# An antibody Fv against pyridoxine/pyridoxamine 5'-phosphate oxidase

The surface this antibody covers on Streptomyces pyridoxine/pyridoxamine 5'-phosphate oxidase includes a nonpolar, aromatic patch, a cluster of basic side chains, and a loop rich in prolines and acidic residues.

Target: MTPFGGFDSVTTSLLDDKNFATLATVNPDGGPQTSVVWYVREGDTVLISVTANRKKARNIERDPRVSLAVFDLSNPYRSAEIRGTAELLPDPDKVLPKRLSQRYLGEDPPPETASRLIVRITPERVNGFTV

Starting design: VH: EVQLVESGGGLVQPGGSLRLSCAASGFTFSDYYIHWVRQAPGKGLEWVASIYPKESFTSYADSVKGRFTISADTSKNTAYLQMNSLRAEDTAVYYCARRTRPFPDDDTPPQVGSYWGQGTLVTVSS VL: DIQMTQSPSSLSASVGDRVTITCRASQSIVIYLAWYQQKPGKAPKLLIYSASTLQSGVPSRFSGSRSGTDFTLTISSLQPEDFATYYCQQEGDRGTFGQGTKVEIK

Computed backbone of the complex, before any changes:
């Protein structure tokens, strides 16, 4: 497999805009599970916050293959598919939910008791579109 | 049918206290944020406080923080606003509401819709 | 907190006019803005949520749009029942409101 060489400028711009992403994970029976998520780009990775007991977190722990689709809210012809491998990282201080809430709502999230994990997606293939 | 009914408004002197109630029905009370919003006579709407009853998560506007306490009794499907150290500028109609909340943090149930009580008047006057 | 700057504070219009009300957020809130209508003595009524989604039962003459942090409520052909005060509200948990726009009969 050819190594991923980093996001190009079009994909970087799309990810740095405040869009919504659809995350696909693999269920135990091999079928897909999708959900809409907030995200943030960190270098050549994409970060998503999840609670540890949700289906997507359990799916990733068992099978780290993921796909992420993002499109421009105001122009759906501007889009990307990011296929890659996810890893689950601890977030005991809940830094990522705070970062995401500030990015999307301009405020801190309410307090919560659930444990949080960072899903860090390392891309292996990016299929981008621009018009 | 989702319903919210406020009660407990009245006339109170500056520095006094009053407790408002918001009785809820027609939904699973503990699963939804409940908000208090007030409107002074002839003025606009002002958010006051919010609670998520399941976890007792609360937030307050700066204008009331330290003086007002929001709480909930899930066994009675009722939210409360305890108002202490009342001032003339707290004079308002107080609404309780359940409203649409941002959805793509899928760790909380989706909260859609807009439901308001009819309001209860609080007058702070000497 | 996010400041919601709403304009104009009031306007006069005739039945049939196109009316435009704007609301600017002091920071990005993406699409998370609601519009309400309020008549004297009544609780606010939701018209638009998530910037542009029409609430069930609201007439199609109401629409919402967004450009960056600027949000617009449009009434395409004003009706007698539309004379009211309109508010924007950011949809975060702190839920701050704009100052309101009173729409009056000319």
């Amino acid at each position: 497999m050819t190594p991923f060489g980093g996001f190009d400028s079009v994909t970087t711009s799309l990810l740095d805009d405040k869009n919504f992403a659809t995350l696909a994970t693999v269920n135990p029976d091999g079928g897909p599970q999708t959900s809409v998520v907030w995200y943030v780009r960190e270098g050549d990775t994409v970060l998503i916050s999840v609670t540890a007991n949700r289906k997507k977190a359990r799916n990733i722990e068992r099978d780290p293959r993921v796909s992420l689709a993002v499109f421009d809210l105001s122009n759906p012809y501007r889009s990307a598919e990011i296929r890659g491998t996810a890893e689950l990282l601890p977030d005991p201080d809940k830094v990522l939910p705070k970062r995401l809430s500030q990015r999307y709502l301009g405020e801190d999230p309410p307090p919560e008791t659930a444990s949080r994990l960072i899903v860090r997606i390392t891309p292996e293939r990016v299929n981008g579109f621009t018009v | 049918e989702v319903q919210l009914v406020e009660s407990g408004g009245g006339l109170v002197q500056p520095g006094g206290s009053l407790r408002l109630s918001c009785a809820a029905s027609g939904f699973t009370f503990s699963d939804y944020y409940i908000h208090w919003v007030r409107q002074a006579p002839g003025k606009g709407l002002e958010w006051v406080a919010s609670i998520y009853p399941k976890e007792s998560f609360t937030s307050y506007a700066d204008s009331v923080k330290g003086r007002f306490t929001i709480s909930a009794d899930t066994s009675k499907n009722t939210a409360y606003l305890q108002m202490n150290s009342l001032r003339a500028e707290d004079t308002a109609v107080y609404y309780c509401a359940r409203r649409t909340r941002p959805f793509p943090d899928d760790d909380t149930p989706p909260q859609v819709g807009s439901y308001w009580g009819q309001g209860t008047l609080v007058t702070v006057s000497s | 907190d996010i400041q919601m700057t709403q304009s104009p504070s009031s306007l006069s219009a005739s039945v049939g006019d196109r009316v435009t009300i704007t609301c600017r957020a002091s920071q990005s809130i993406v699409i998370y803005l609601a519009w309400y209508q309020q008549k004297p003595g009544k609780a606010p009524k939701l018209l638009i949520y998530s910037a542009s989604t029409l609430q069930s039962g609201v007439p199609s003459r109401f629409s919402g749009s967004r450009s960056g942090t600027d949000f617009t409520l449009t009434i395409s052909s004003l009706q007698p029942e539309d004379f009211a005060t309109y508010y924007c509200q950011q949809e975060g948990d702190r839920g701050t409101f704009g100052q309101g726009t009173k729409v009056e009969i000319k």

Numbering runs sequentially along each chain. All structures and mutation effects here come from computational prediction, not measurement. Each trial modifies the running best, initially the starting design, and mutations carry forward only where stated.

1. What does light-chain Y32S do? It is computed to be strongly unfavorable. In CDR-L1, the tyrosine rests against target Phe20, Trp38 and Leu105 and hydrogen-bonds to Trp38. With serine, no reliable binding arrangement emerges, probably because so short a side chain cannot cover this patch.

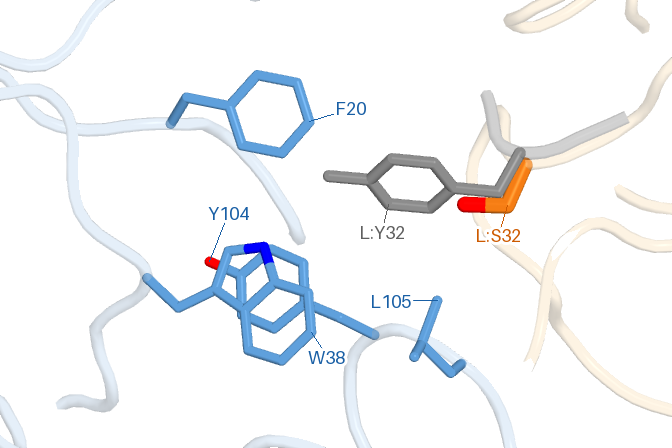
Light-chain Y32S is overlaid on the earlier pose, with the old side chain gray, the new one orange, and target Phe20, Trp38 and Leu105 blue. In every panel, a dashed line is a polar contact in that particular model; the discussion ignores those that don't recur across predictions.

2. How does heavy-chain Y33L + light-chain I31V fare? The pair is computed to be highly unfavorable. The CDR-H1 tyrosine only grazes target Pro110, while the CDR-L1 isoleucine lies against target Phe20. Both replacements remove bulk, but the variant cannot be placed confidently, and neither mutation can be singled out.

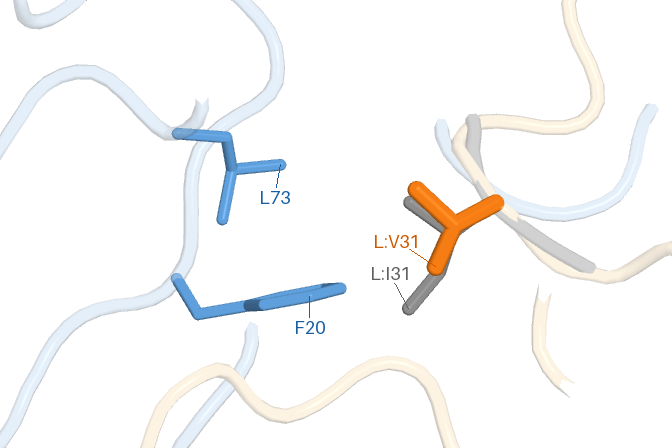
Light-chain I31V is overlaid on the earlier pose beside target Phe20 and Leu73.

3. What follows from heavy-chain D106R + light-chain G92D? The computed effect is very unfavorable. The original CDR-H3 aspartate forms salt bridges with target Arg54 and Lys56, and the CDR-L3 glycine skims target Glu107. Each replacement could bring like charges together, though the resulting pose is too uncertain to show this.

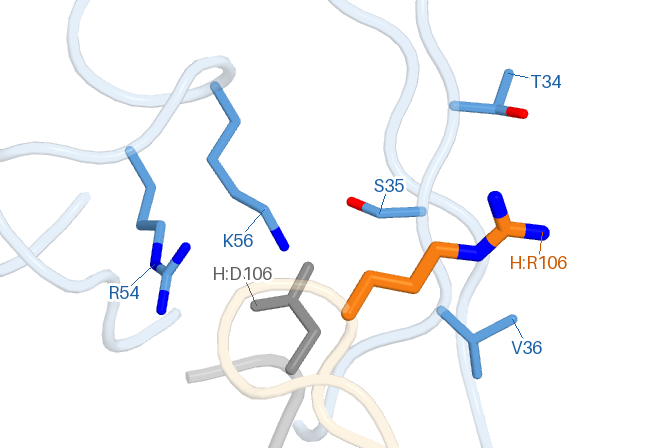
Heavy-chain D106R appears with target Arg54 and Lys56.

4. What about heavy-chain E55T + D105Q? Together they are computed to be strongly unfavorable. The CDR-H2 glutamate has only marginal contact with target Thr113, as does the CDR-H3 aspartate with target Arg116. The variant has no dependable pose. Losing negative charge may matter, but these faint contacts do not explain the result.

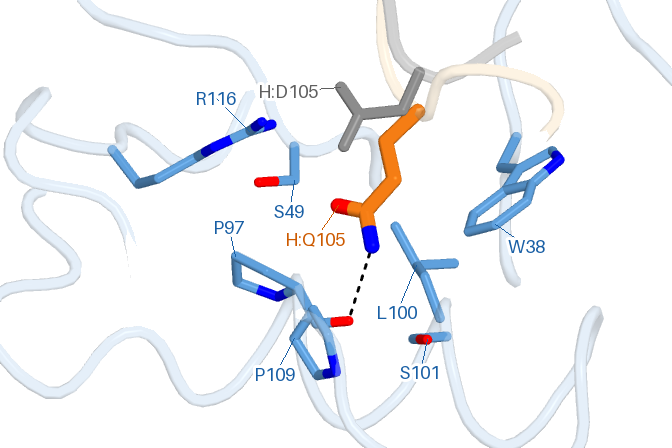
Heavy-chain D105Q appears with target Trp38, Ser101 and Arg116.

5. How does heavy-chain P104D + heavy-chain T108L + light-chain I31L compare? It is computed to be far less favorable. The CDR-H3 proline sits against target Val36 and Trp38, the isoleucine meets target Phe20, and the threonine has no lasting contact. A charge on this nonpolar patch could be costly, but the new arrangement is unresolved and the other mutations may contribute.

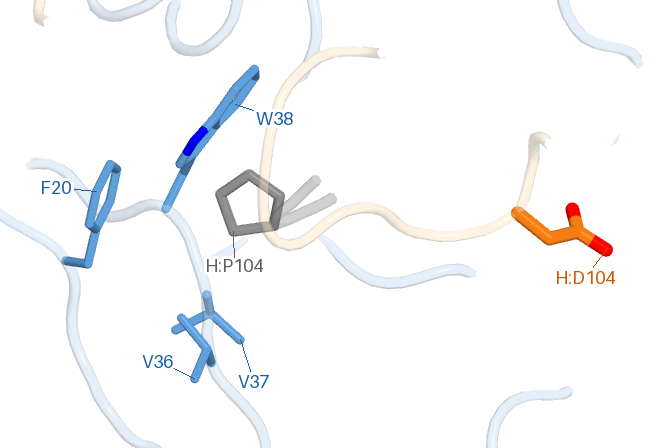
Heavy-chain P104D is overlaid on the earlier pose near target Val36 and Trp38.

6. What does light-chain D93N change? It is computed to be favorable and enters the running best. Asparagine keeps the backbone hydrogen bond to target Glu107, although packing against target Pro110 is lost. The aspartate placed a negative charge near that glutamate, so relief of repulsion is the likely benefit.

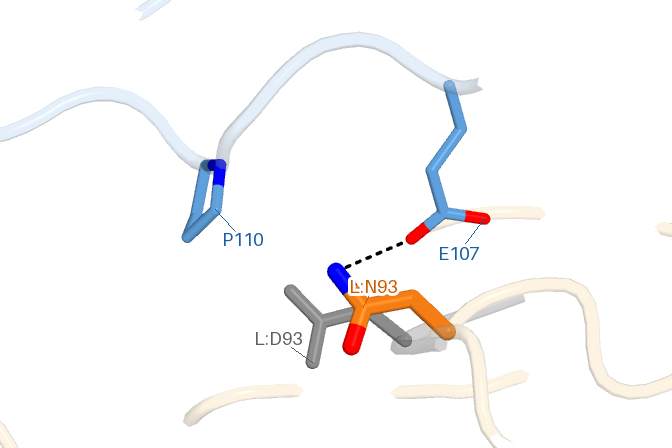
Light-chain D93N is shown with target Glu107 and Pro110.

7. What comes of light-chain S28N + Y32N + R94K? The set is computed to be very unfavorable. Beforehand, the serine touches target Lys18, the tyrosine covers the aromatic patch, and the arginine makes a backbone hydrogen bond to target Glu107. No trustworthy pose remains. Given trial 1, losing the tyrosine is a plausible cause.

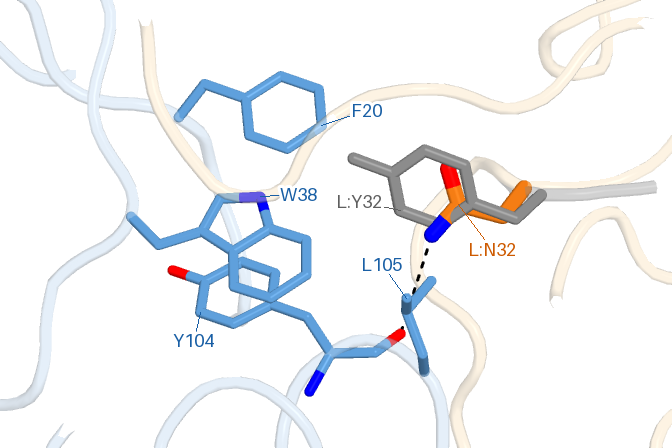
Light-chain Y32N is shown with target Phe20, Trp38 and Leu105.

8. How does heavy-chain D107R + light-chain Y32M turn out? Its computed effect is strongly unfavorable. In the running best, the aspartate hydrogen-bonds to target Thr51 and forms salt bridges with target Arg54 and Arg116. Arginine reverses that charge, while methionine lacks tyrosine's ring and hydroxyl. Either could explain why the complex becomes uncertain.

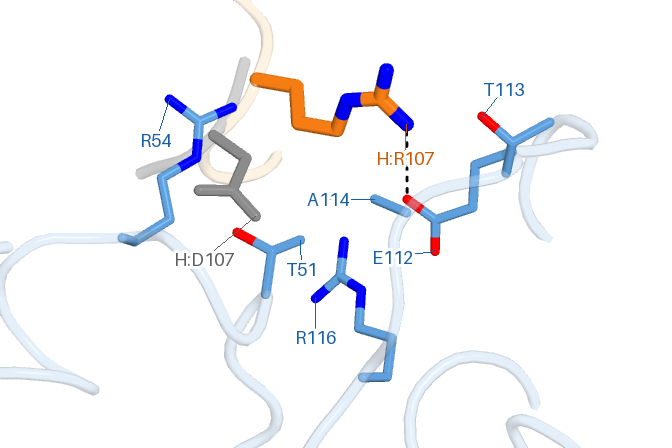
Heavy-chain D107R appears with target Thr51, Arg54 and Arg116.

9. What happens with heavy-chain F103L + light-chain Y32S? The combination is computed to be unfavorable. The CDR-H3 phenylalanine leans on target Val36, whereas leucine only brushes target Phe20 and Trp38. Serine gives up the tyrosine's contacts and scarcely reaches target Leu105. The penalty is milder than in trial 1, but the background also differs, so leucine cannot be credited.

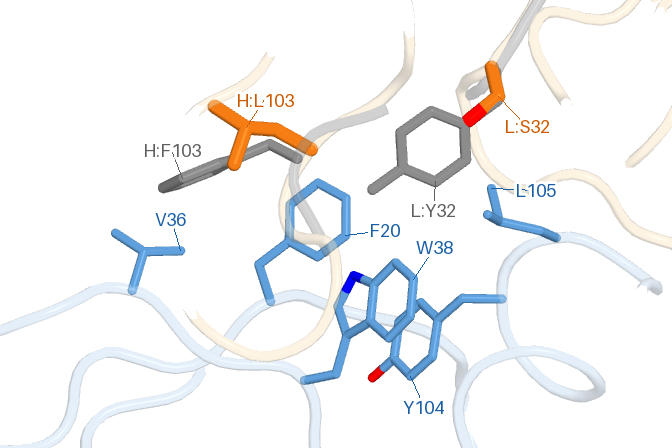
Light-chain Y32S and heavy-chain F103L appear with target Phe20, Val36, Trp38 and Leu105.

10. Where does heavy-chain P104G + light-chain Y32I lead? The result is computed to be highly unfavorable. Glycine retains little of the proline's contact with target Trp38. Isoleucine keeps target Leu105 but loses Phe20 and Trp38, hydrogen bond included. Other contacts come and go, and the likeliest reading is poorer coverage of the aromatic patch.

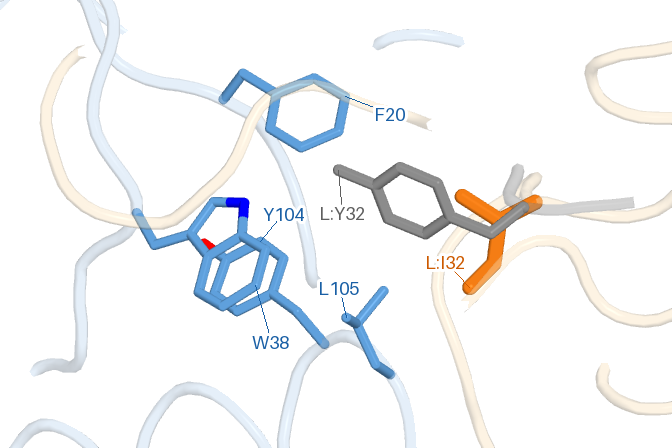
Light-chain Y32I is drawn with target Phe20, Trp38 and Leu105.

11. What does heavy-chain F103W + light-chain N93H do? Computed to be favorable, the pair joins the running best. Tryptophan trades the phenylalanine's contact with target Val36 for Trp38 and Ser101. Histidine keeps the backbone hydrogen bond to target Glu107, adds packing and hydrogen bonding there, and bonds to the backbone of target Asp108. Either larger side chain could be responsible.

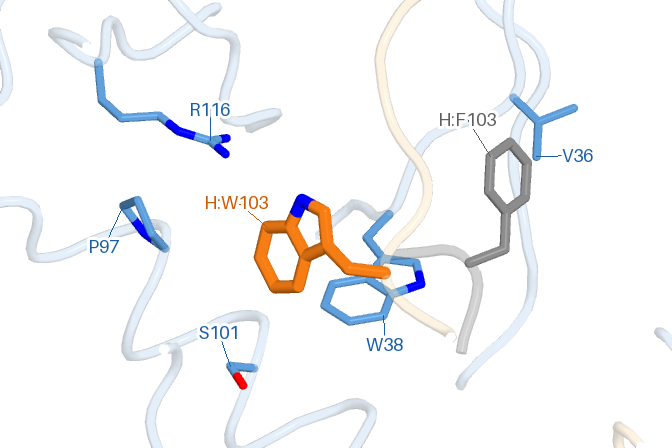
Heavy-chain F103W is drawn with target Val36, Trp38 and Ser101.

12. How does heavy-chain F57Y + D107N fare? It is computed to be favorable, and both mutations carry forward. The CDR-H2 ring stays against target Pro110 and Pro111. The aspartate has no steady partner by this stage, whereas asparagine meets target Ser35. Elsewhere, heavy-chain Arg101 gains a salt bridge to target Glu107 and a hydrogen bond to target Ser101, so the benefit may be partly indirect.

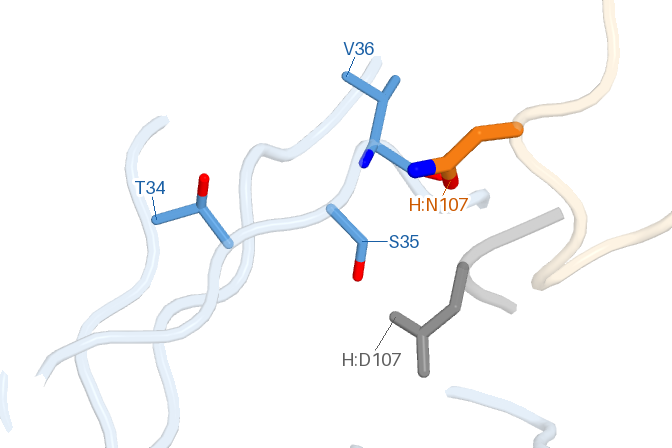
Heavy-chain D107N appears near target Ser35, with the old binder overlaid on the new pose.

13. What is the effect of heavy-chain D105W? It is computed to be strongly unfavorable. The aspartate now forms salt bridges with target Arg54 and Arg116 and hydrogen-bonds to target Thr51. Tryptophan instead lies against target Trp38, Ser101, Pro109 and Pro110. The pose shifts and heavy-chain Arg101 loses its new bonds, suggesting that the added packing cannot replace the polar network.

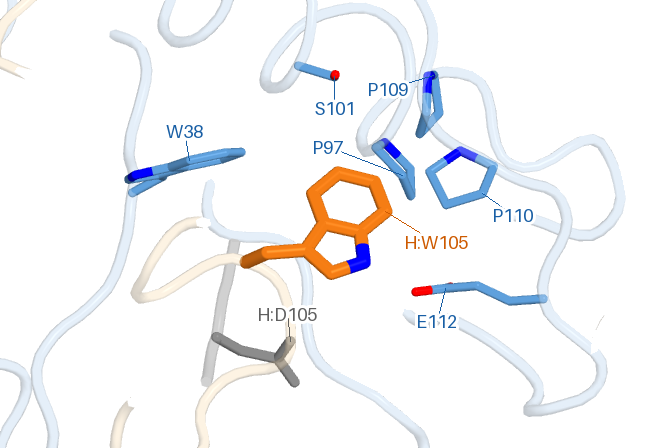
Heavy-chain D105W appears near target Trp38, Ser101 and Pro109, with the old binder overlaid on the new pose.

14. What does the reversion light-chain H93N do? It is computed to be about neutral, and histidine stays. Asparagine retains only the backbone hydrogen bond to target Glu107, so histidine's extra contacts seem dispensable. This points to heavy-chain F103W as the source of the gain in trial 11, although the background has since changed.

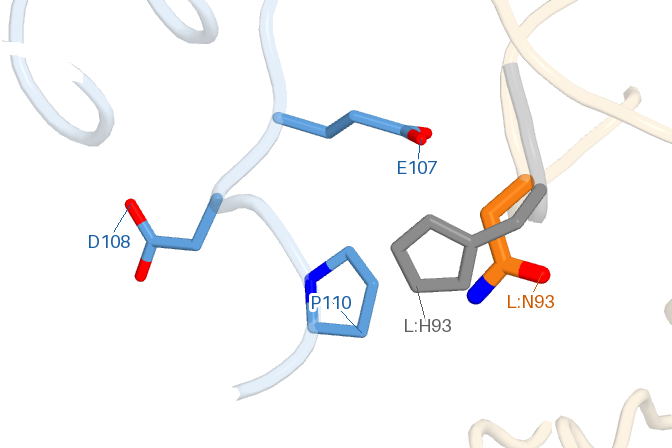
Light-chain H93N is shown with target Glu107, Asp108 and Pro110.

15. How does heavy-chain D105T + light-chain Y32L compare? The computed outcome is very unfavorable. Threonine removes the charge facing target Arg54 and Arg116, and leucine cannot supply the tyrosine's hydrogen bond to target Trp38. No convincing pose results. Both positions have proved sensitive alone, so both may contribute.

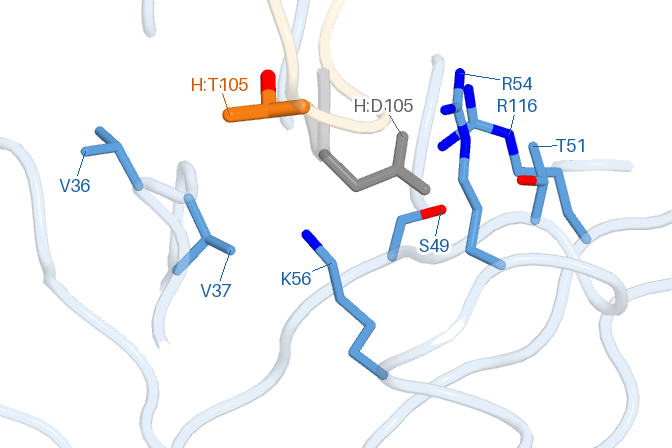
Heavy-chain D105T is shown with target Thr51, Arg54 and Arg116.

16. What follows from light-chain Q27K + H93Y + R94S? The trio is computed to be favorable and becomes the running best. Lysine settles against target Gly106, which glutamine only grazed. Tyrosine keeps the backbone hydrogen bond to target Glu107 and spreads onto Leu105, Pro109 and Pro110, whose nonpolar surfaces suit an aromatic ring. Serine hydrogen-bonds to target Glu107, which the arginine scarcely reached. Together these gains apparently outweigh the loss of heavy-chain Arg101's polar contacts.

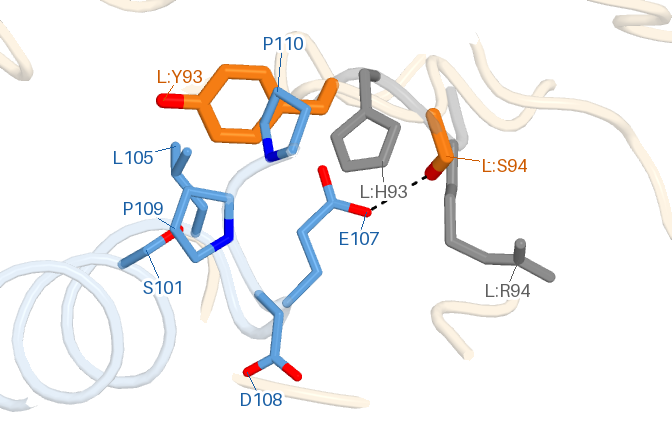
Light-chain H93Y + R94S appears with target Leu105, Glu107, Pro109 and Pro110.

17. What happens with heavy-chain P109V + light-chain I31P? The pair is computed to be highly unfavorable. The heavy-chain position makes no lasting contact before or after. The new light-chain proline touches target Leu73 instead of Phe20, the pose moves, and contacts with target Thr113 and Leu105 are lost. Removing or adding a proline could reshape either loop.

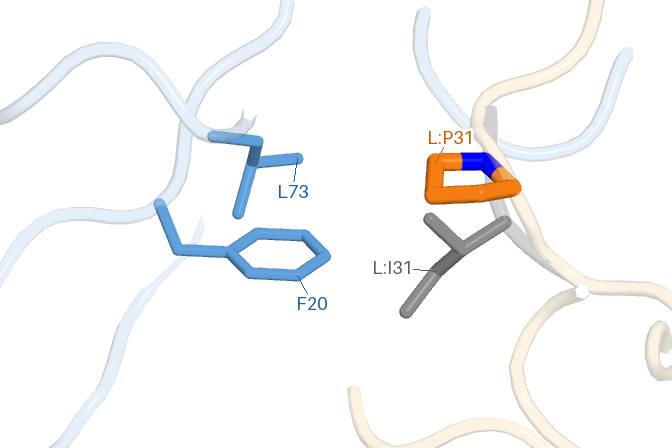
Light-chain I31P is drawn with target Phe20 and Leu73.

The overall best comes from trial 16. It carries heavy-chain F57Y + F103W + D107N and light-chain Q27K + D93Y + R94S, has a confidently predicted interface, and is computed to be far more favorable than the start.

Final design: VH: EVQLVESGGGLVQPGGSLRLSCAASGFTFSDYYIHWVRQAPGKGLEWVASIYPKESYTSYADSVKGRFTISADTSKNTAYLQMNSLRAEDTAVYYCARRTRPWPDDNTPPQVGSYWGQGTLVTVSS VL: DIQMTQSPSSLSASVGDRVTITCRASKSIVIYLAWYQQKPGKAPKLLIYSASTLQSGVPSRFSGSRSGTDFTLTISSLQPEDFATYYCQQEGYSGTFGQGTKVEIK

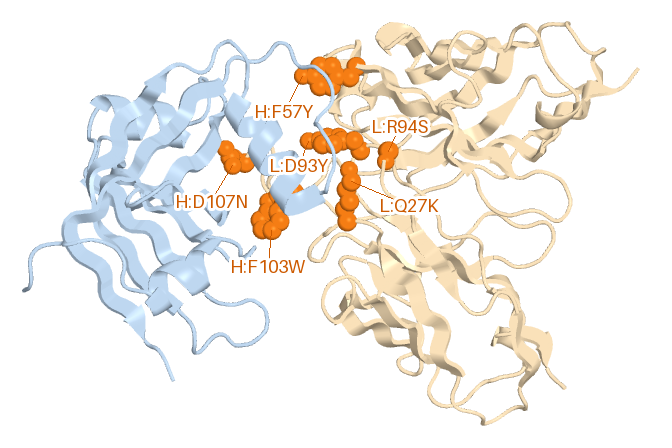
The final complex shows the target in pale blue and the binder in pale orange, with side chains that differ from the start as orange spheres.

The predictions favor broad coverage of the target's patch of Phe20, Val36, Trp38 and Leu105. Light-chain Tyr32 supplies a ring and a hydrogen bond there, supported by nonpolar light-chain Ile31 and heavy-chain Pro102, Trp103 and Pro104. Along the target loop from Glu107 to Pro111, they favor aromatic side chains at light-chain 93 and heavy-chain 57, with hydrogen bonds from light-chain 93 and 94. At heavy-chain 105 they favor aspartate, although its modelled partners vary, ending as target Trp38 and Arg116.

They argue against replacing light-chain Tyr32, placing an acid beside target Glu107, or putting a bulky ring at heavy-chain 105. Less certainly, since these changes came only in combinations, they also disfavor arginine facing the target's basic cluster and substitutions at light-chain 31 or heavy-chain 104.